# Side-chain swaps in a nanobody against a UPF0033 domain

The target is a UPF0033 domain-containing protein from Sphingomonadaceae.

Target sequence: MVSGVVRIDARGMRCPWPAVRLAKALRGGATSVTVIADDPQAPTELASVATAANAKMEIVLDEVYPTFVVTLR

Starting nanobody, numbered sequentially: QVQLVESGGGLVQAGGSLRLSCAASGRTFSLRAMGWFRQAPGKEREIVGAIIWKFGMAYYADSVRGRVTISRDYAQNTVYLQMNSLKPEDTAVYYCAAVLNGRRVRVSDEGEYDYWGQGTQVTVSS

Co-folded model of the target and the binder:
């Protein structure tokens, strides 16, 4: 795993686990995290984590699955 | 080949609520996302939020988070924007837009949206 850039595949995970994984990665020093998630609650939960970390979140639709790109300022 | 028609705009007092609708017609089975944008006088057009059509997942801009809800009626190809606790600064023309193309689409980027409605005016008085 490259320090600073982290990819999380959270497909099939229900709340709160995608957000927990994102929060852990940010606390661990990741500066850019890409999360793939399919839980309808993921956008809200991931956005909350990003805001708390003073990070920017974007949603990128890559083929079939939405990808949440969270980048520290 | 998609047509978008917004409705539901109007005048509302501060603190009030309003529900906008956008009906899509044409070749809608390839819809990937639908978004709501707004443009206030003298300002650049900005995203309000978007919904991923297949999954029903909604994205909201920070400026409106907690006050708006985007939902969709999959069978009627219609997206809704429910706005609550309206403020005078929410006054703008609201546009519905749709994404049908693109391999990798950033849903907050208005340049990704292929089709646009004519807009509906929302005016919030104090």
């Amino acid at each position: 795993m490259v320090s600073g850039v982290v990819r999380i595949d959270a497909r099939g995970m229900r709340c709160p686990w995608p957000a927990v994984r994102l929060a852990k990665a940010l606390r661990g020093g990741a500066t850019s995290v890409t999360v793939i998630a399919d839980d309808p609650q993921a956008p809200t939960e991931l956005a909350s984590v990003a805001t708390a970390a003073n990070a920017k979140m974007e949603i990128v639709l890559d083929e079939v699955y939405p990808t949440f790109v969270v980048t520290l300022r | 080949q998609v047509q978008l028609v917004e409705s539901g705009g109007g005048l509302v007092q501060a603190g009030g609520s309003l529900r906008l609708s956008c009906a899509a017609s044409g070749r809608t089975f390839s819809l990937r996302a639908m978004g709501w944008f707004r443009q206030a006088p003298g300002k650049e057009r900005e995203i309000v939020g978007a919904i991923i059509w297949k999954f029903g997942m909604a994205y909201y801009a920070d400026s409106v988070r907690g006050r708006v809800t985007i939902s969709r009626d999959y069978a009627q190809n219609t997206v809704y924007l429910q706005m609550n606790s309206l403020k005078p600064e929410d006054t703008a023309v609201y546009y519905c837009a749709a994404v049908l193309n693109g391999r990798r689409v950033r849903v907050s980027d208005e340049g990704e949206y292929d089709y646009w409605g004519q807009g509906t005016q929302v005016t919030v008085s104090s």

Every structure and outcome here is computed, and none has been confirmed by experiment.

## CDR2 and the CDR3 strand

In the starting nanobody, our reference, Met57 packs on target Asp38, Pro43 and Pro66, Ala58 grazes target Pro43, and Tyr59 rests on target Ile59. Is the predicted effect of Met57Asn, Ala58Tyr and Tyr59Phe on affinity enhancing, neutral or detrimental? Detrimental. No reliable pose emerges. Polar asparagine may suit the prolines poorly, but any of the swaps could be responsible.

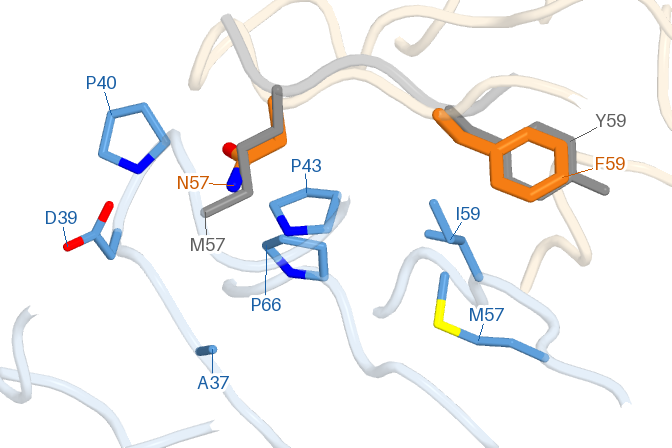
Met57Asn and Tyr59Phe near target Pro43, Ile59 and Pro66, with old side chains gray, new ones orange and target residues blue. Dashes in these pictures mark polar contacts in a single prediction; some don't hold up in repeat predictions, and the text doesn't count them.

Binder Arg103 shares a backbone hydrogen bond with target Glu63, while Arg104 lies on target Val60 and forms a salt bridge with Asp62. In what direction, if any, would Arg103His and Arg104Gln move predicted binding? It stays put. His103 only brushes the target, and Gln104 packs on target Val60 and Asp62, so both the hydrogen bond and the bridge seem dispensable.

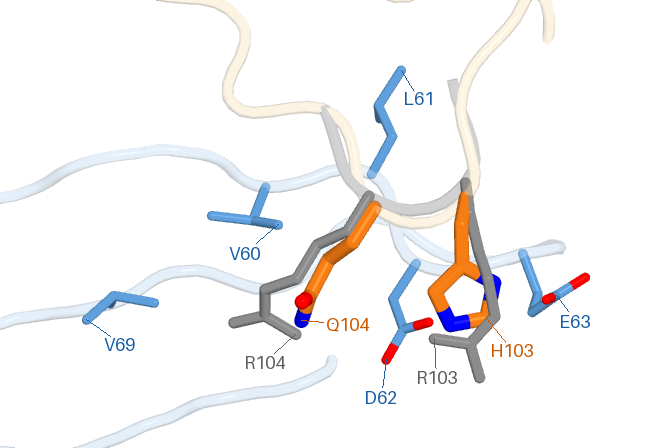
Arg103His and Arg104Gln beside target Val60, Asp62 and Glu63.

Binder Arg32 touches target Leu61 and bonds to the Glu63 backbone, Tyr59 meets target Ile59, and Val105 pairs its backbone with target Leu61. Might Arg32Leu, Tyr59Ile and Val105Met make a weaker predicted binder? No, just an equivalent one. Leu32 packs on target Leu61 and Val64, the new isoleucine adds target Pro43, and Met105 both pairs with and packs on target Leu61. Added nonpolar contact may offset the hydrogen bonds lost to target Glu63.

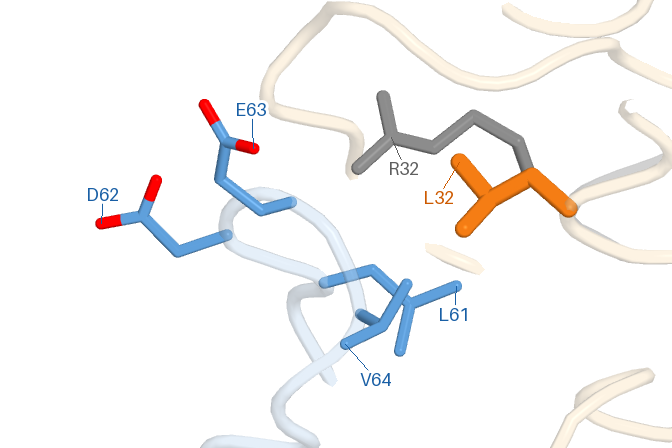
Arg32Leu beside target Leu61, Asp62, Glu63 and Val64.

Binder Gly102, in CDR3, has no lasting target contact. How would you classify the predicted effect of Gly102Ser? Neutral. Serine also stays clear of the target. Binder Arg103 loses its backbone bond, again without apparent cost.

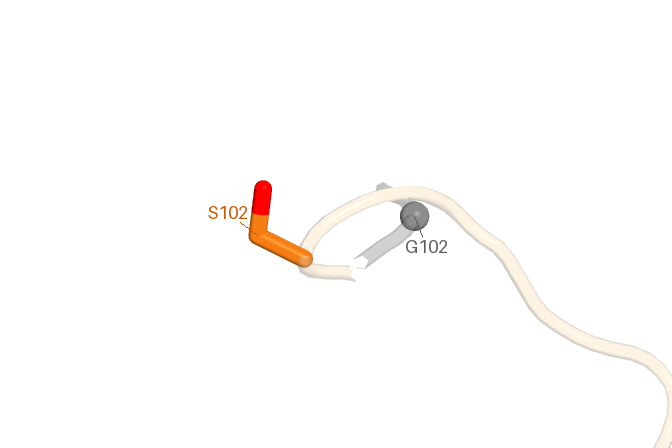
Gly102Ser, with no target residue close enough to draw.

Back in the reference, Arg103 holds target Glu63 backbone to backbone. Which way would Arg103Lys shift modelled binding? Neither way. Lysine keeps the charge but only skims target Leu61 to Glu63, further suggesting that this position contributes little.

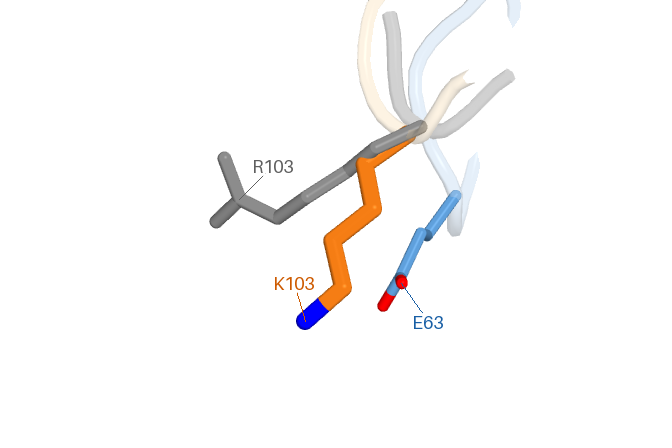
Arg103Lys beside target Glu63.

Binder Ala58 sits in CDR2, just reaching target Pro43. Could you tell me whether Ala58Pro weakens predicted binding? It strengthens it, in fact, and this variant becomes the reference. Pro58 only grazes target Pro43 and Ile59, so contacts explain little. Proline restricts the backbone and may hold neighbouring Met57 and Tyr59 in a useful position.

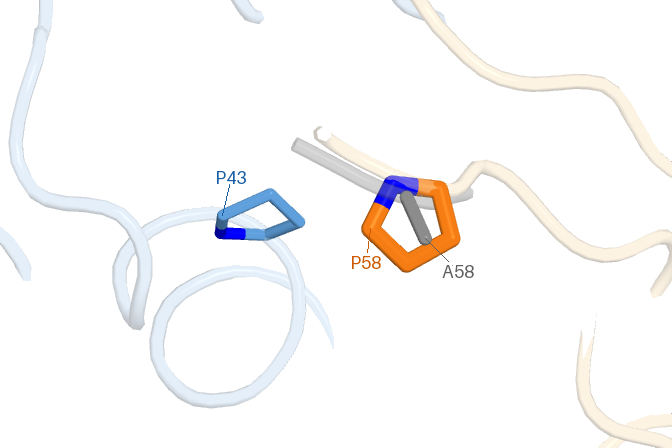
Ala58Pro beside target Pro43.

## Around the target's Glu58 to Pro66 stretch

Binder Arg104 now packs on target Val60 and Asp62, Val105 pairs with target Leu61, and Tyr59 covers target Ile59. Are Tyr59Ile, Arg104Leu and Val105Leu predicted to enhance affinity, leave it alone or harm it? They harm it. The isoleucine reaches target Pro43 and Ile59, but both leucines make only glancing contact, and the backbone bond at 105 disappears. Loosened strand pairing is a plausible cause.

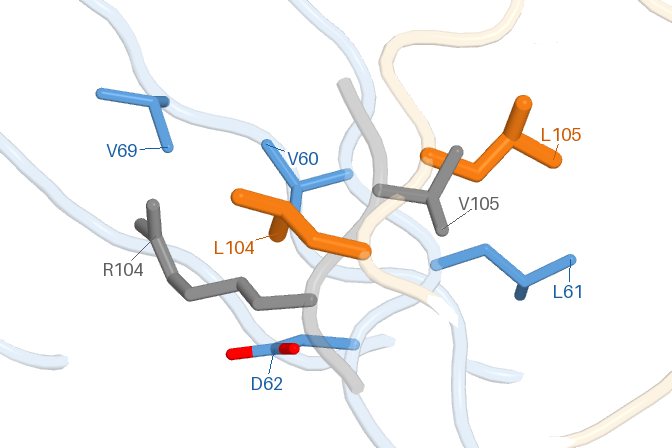
Arg104Leu and Val105Leu near target Val60, Leu61 and Asp62.

Tyr59 and Arg104 have those same partners, and binder Ser108 lightly touches target Glu58. Where would Tyr59Glu, Arg104Ser and Ser108Thr take predicted binding? Steeply downward, with no dependable pose. The variant puts a negative charge beside nonpolar target Ile59 and removes a positive one near target Asp62, and either could hurt on this acidic face.

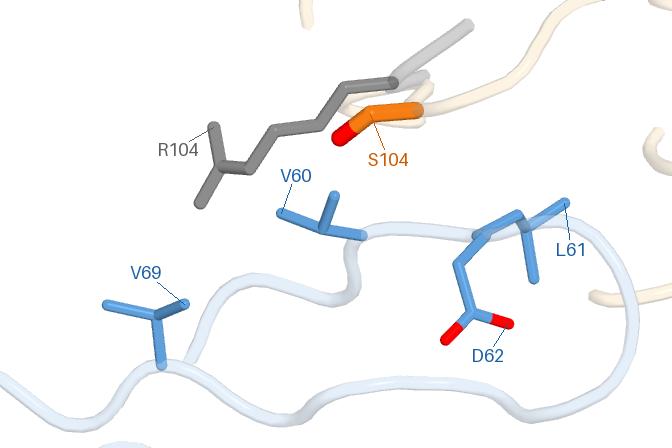
Arg104Ser near target Val60, Leu61 and Asp62.

Binder Arg32 engages target Leu61 and the Glu63 backbone, and Phe55 rests on target Pro66. Would Arg32Ser with Phe55Trp give a weaker predicted binder? Yes, far weaker, and the complex cannot be placed with confidence. Serine may be too short to cover target Leu61, or tryptophan too bulky for its site. This variant cannot separate the two.

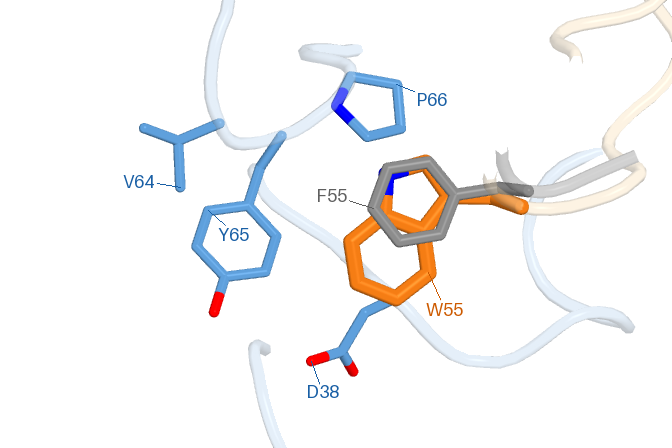
Phe55Trp near target Asp38, Val64, Tyr65 and Pro66.

Take Arg32 again, along with Val105 and its backbone bond to target Leu61. Is the computed effect of Arg32Lys and Val105Phe enhancing, neutral or detrimental? Neutral. Lys32 hardly reaches target Leu61, and binder Arg106 loses its salt bridge to target Glu58. Phe105, however, keeps the backbone bond and packs on target Leu61. As with methionine, a larger side chain seems tolerable while the pairing survives.

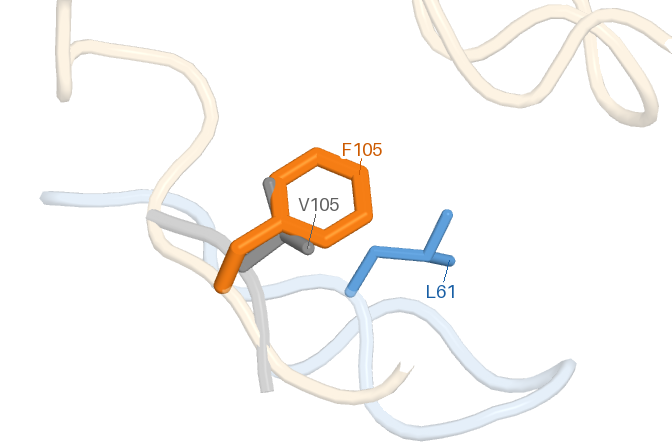
Val105Phe beside target Leu61.

Binder Arg104 spans target Val60 and Asp62, whereas Asp109 has no steady partner. In what direction would Arg104Pro and Asp109Asn move predicted binding? Downward. Pro104 retains only target Asp62, Asn109 stays unengaged, and binder Arg32 and Arg103 both lose their bonds to target Glu63. Proline may disturb this edge of the interface, though it is not tested alone.

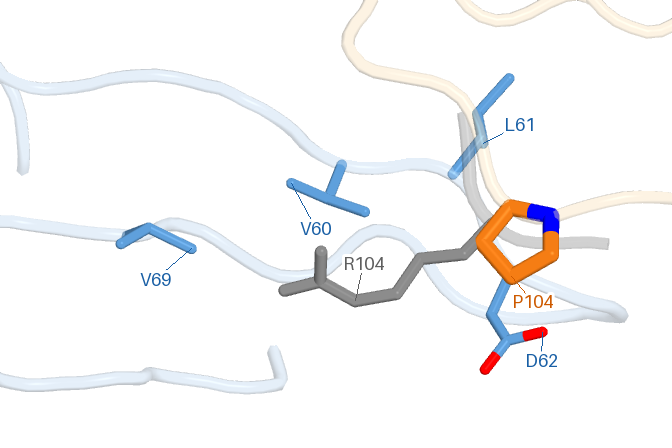
Arg104Pro near target Val60, Leu61 and Asp62.

Neither binder Phe29, in CDR1, nor Asp109 holds on to the target. Do Phe29Ser and Asp109Asn weaken modelled binding? No, it is about equal. Neither new residue makes steady contact, and the Arg106 bridge to target Glu58 lapses. This points toward Arg104Pro as the likelier liability in the previous variant.

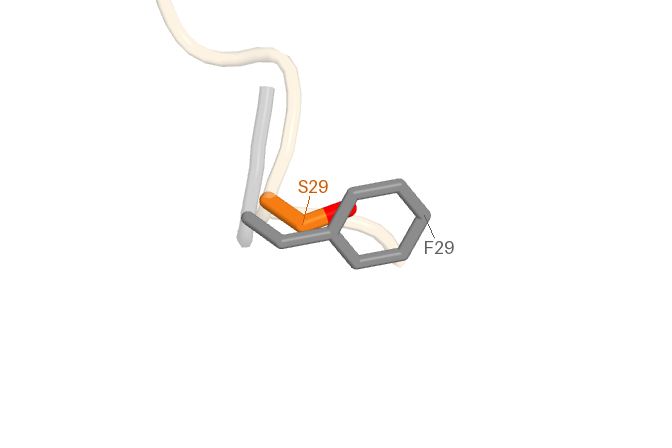
Phe29Ser, with no target residue within drawing range.

Binder Ile52 packs on target Ile59, Leu61 and Pro66. Arg106 bridges to target Glu58 and touches Val60, while Val107 both packs and pairs with target Ile59. How would you class the predicted effect of Ile52Val, Arg106Tyr and Val107Ala? Detrimental. Val52 loses target Pro66, and Tyr106 packs on target Glu58, Val60 and Val69 without a bridge. Ala107 keeps its backbone bond but shifts its packing to target Leu61, and binder Arg32 loses its hold. Since the bridge has lapsed harmlessly before, shrinking two nonpolar side chains may matter more.

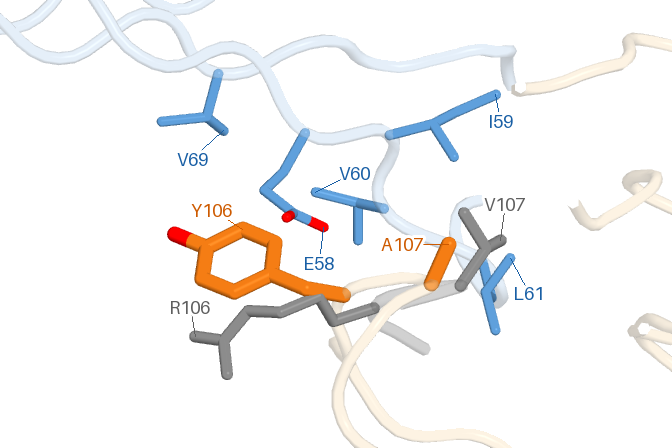
Arg106Tyr and Val107Ala along target Glu58 to Leu61.

In the reference, Arg103 bonds to target Glu63, Arg104 covers target Val60 and Asp62, and Val107 pairs with target Ile59. Which way would Arg103Pro, Arg104Met and Val107Ile send predicted binding? Down, leaving no trustworthy pose. Two positive charges vanish, and proline may bend the approach to the strand, but no single swap can be blamed.

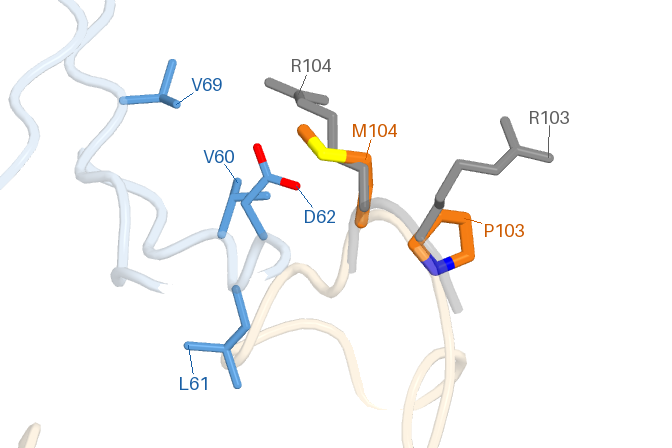
Arg103Pro and Arg104Met near target Val60, Leu61 and Asp62.

## The CDR loops at the rim

Binder Phe29, Gly56 and Gly102 all lack steady target contacts. Might Phe29Ser, Gly56Asp and Gly102Ser make a weaker predicted binder? A stronger one, in fact, and the reference takes all three. None of the new residues settles on the target, though binder Arg32 moves its hydrogen bond from target Glu63 to the Asp62 backbone. Both serines appeared in neutral variants, which hints at Asp56 or the combination, perhaps acting through loop shape.

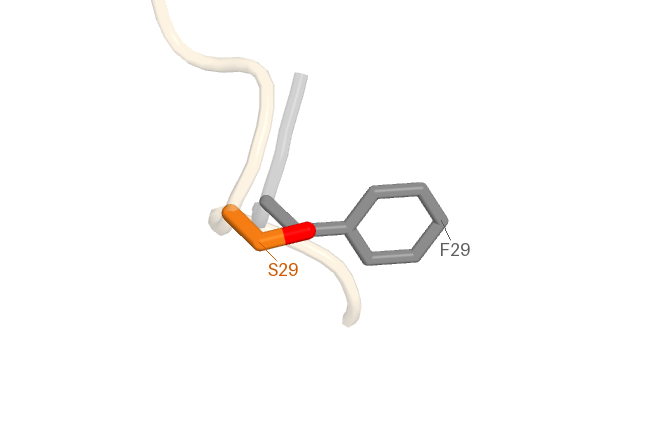
Phe29Ser, with no target residue near enough to show.

Binder Phe55 now packs on target Tyr65 and Pro66. Is Phe55Leu alone predicted to be enhancing, neutral or detrimental? Detrimental. Leucine keeps only target Pro66. Binder Met57 trades target Phe68 for Pro40, and a salt bridge from binder Asp62 to target Arg73 goes. The flat ring probably covers this loop better than leucine does in this reference.

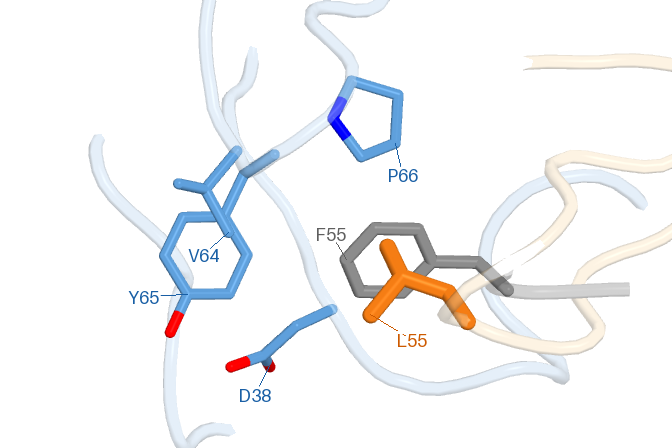
Phe55Leu near target Asp38, Val64, Tyr65 and Pro66.

Binder Ala33 just reaches target Leu61, and Glu112 has no regular contact. In what direction would Ala33Leu and Glu112Asp move computed binding? Upward, and both are carried forward. Leu33 packs on target Leu61 as binder Arg32 lets go, while Asp112 stays free. Binder Ile52, Lys54 and Met57 gain target Pro66, Val64 and Pro40, respectively. Better nonpolar packing is a reasonable guess, although Leu33 is not isolated.

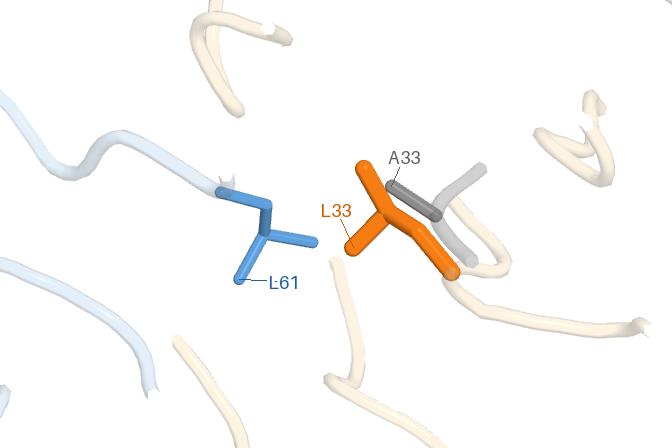
Ala33Leu beside target Leu61.

Binder Phe55 now covers target Asp38, Val64, Tyr65 and Pro66, Asp56 grazes target Pro40, and Arg104 lies on target Val60 and Asp62. Would Phe55Leu, Asp56Ala and Arg104Pro weaken predicted binding? No, it is equivalent. Leu55 keeps only target Pro66, Pro104 keeps only target Asp62, and Ala56 has no steady contact. Binder Arg32 gains bonds to the target backbone at Leu61 and Asp62, which may compensate. The earlier setbacks with Leu55 and Pro104 therefore seem to depend on context.

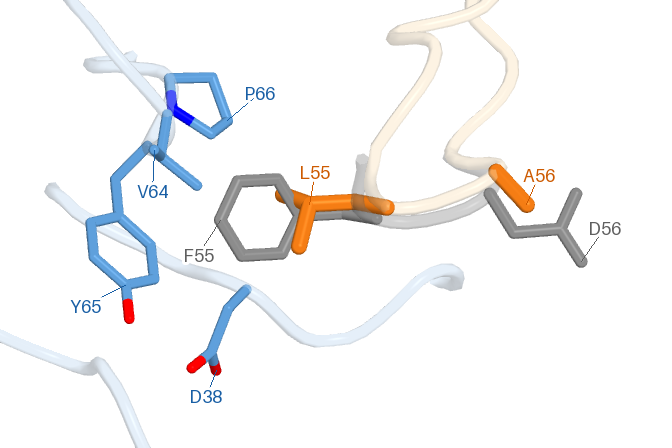
Phe55Leu and Asp56Ala near target Asp38, Val64, Tyr65 and Pro66.

Binder Tyr59 still rests on target Ile59, while Asn101 and Gly111 have no stable contacts. What is the predicted effect of Tyr59Ser, Asn101Ser and Gly111Tyr: enhancing, neutral or detrimental? Enhancing, and this variant becomes the reference. Ser59 packs on target Pro43, binder Arg32 regains target Leu61, and Ser101 and Tyr111 stay off the target. A small residue at 59 may let CDR2 settle more comfortably, but the contacts do not reveal which swap helps.

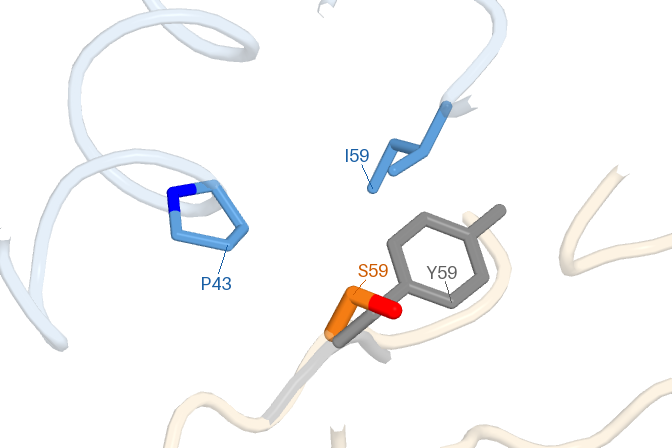
Tyr59Ser near target Pro43 and Ile59.

## The whole interface

This last reference is the best design overall, with a confidently modelled interface and far better predicted binding than the start. It carries Phe29Ser, Ala33Leu, Gly56Asp, Ala58Pro, Tyr59Ser, Asn101Ser, Gly102Ser, Gly111Tyr and Glu112Asp.

Final sequence: QVQLVESGGGLVQAGGSLRLSCAASGRTSSLRLMGWFRQAPGKEREIVGAIIWKFDMPSYADSVRGRVTISRDYAQNTVYLQMNSLKPEDTAVYYCAAVLSSRRVRVSDEYDYDYWGQGTQVTVSS

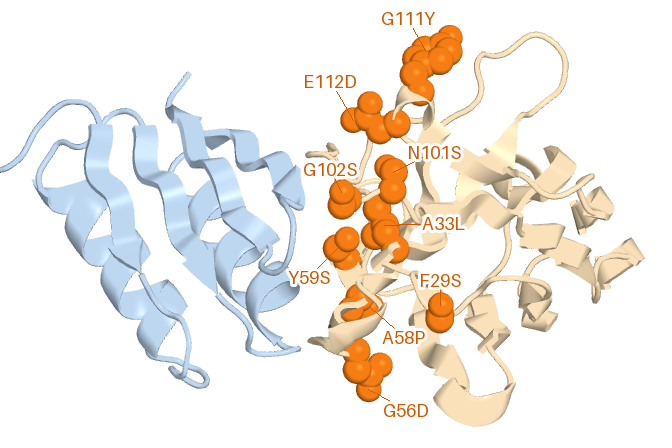
The final complex, with the target pale blue, the binder pale orange and side chains that differ from the start as orange spheres.

So what does this target want? The predictions favor a CDR3 strand in which binder Val105 and Val107 pair their backbones with target Leu61 and Ile59. Position 105 can take methionine or phenylalanine. Arginines at 104 and 106 suit target Val60 and Glu58, although their salt bridges appear optional.

Around the strand, the predictions favor nonpolar packing: binder Ile52 on target Leu61 and Pro66, an aromatic Phe55 over target Val64 to Pro66, and a flexible Met57 across target Pro40, Pro43 and Pro66. Binder position 32 suits a fairly long side chain near target Leu61, with arginine also bonding to the target backbone. Proline at 58 is the only improvement isolated. Leucine at 33 and serine at 59 come from improved combinations.

The predictions argue against breaking the strand pairing or shrinking Ile52 and Val107 together. They also counsel caution with Ser32, Trp55, Asn57, Glu59 and proline at 103 or 104, though each was tried only alongside other swaps.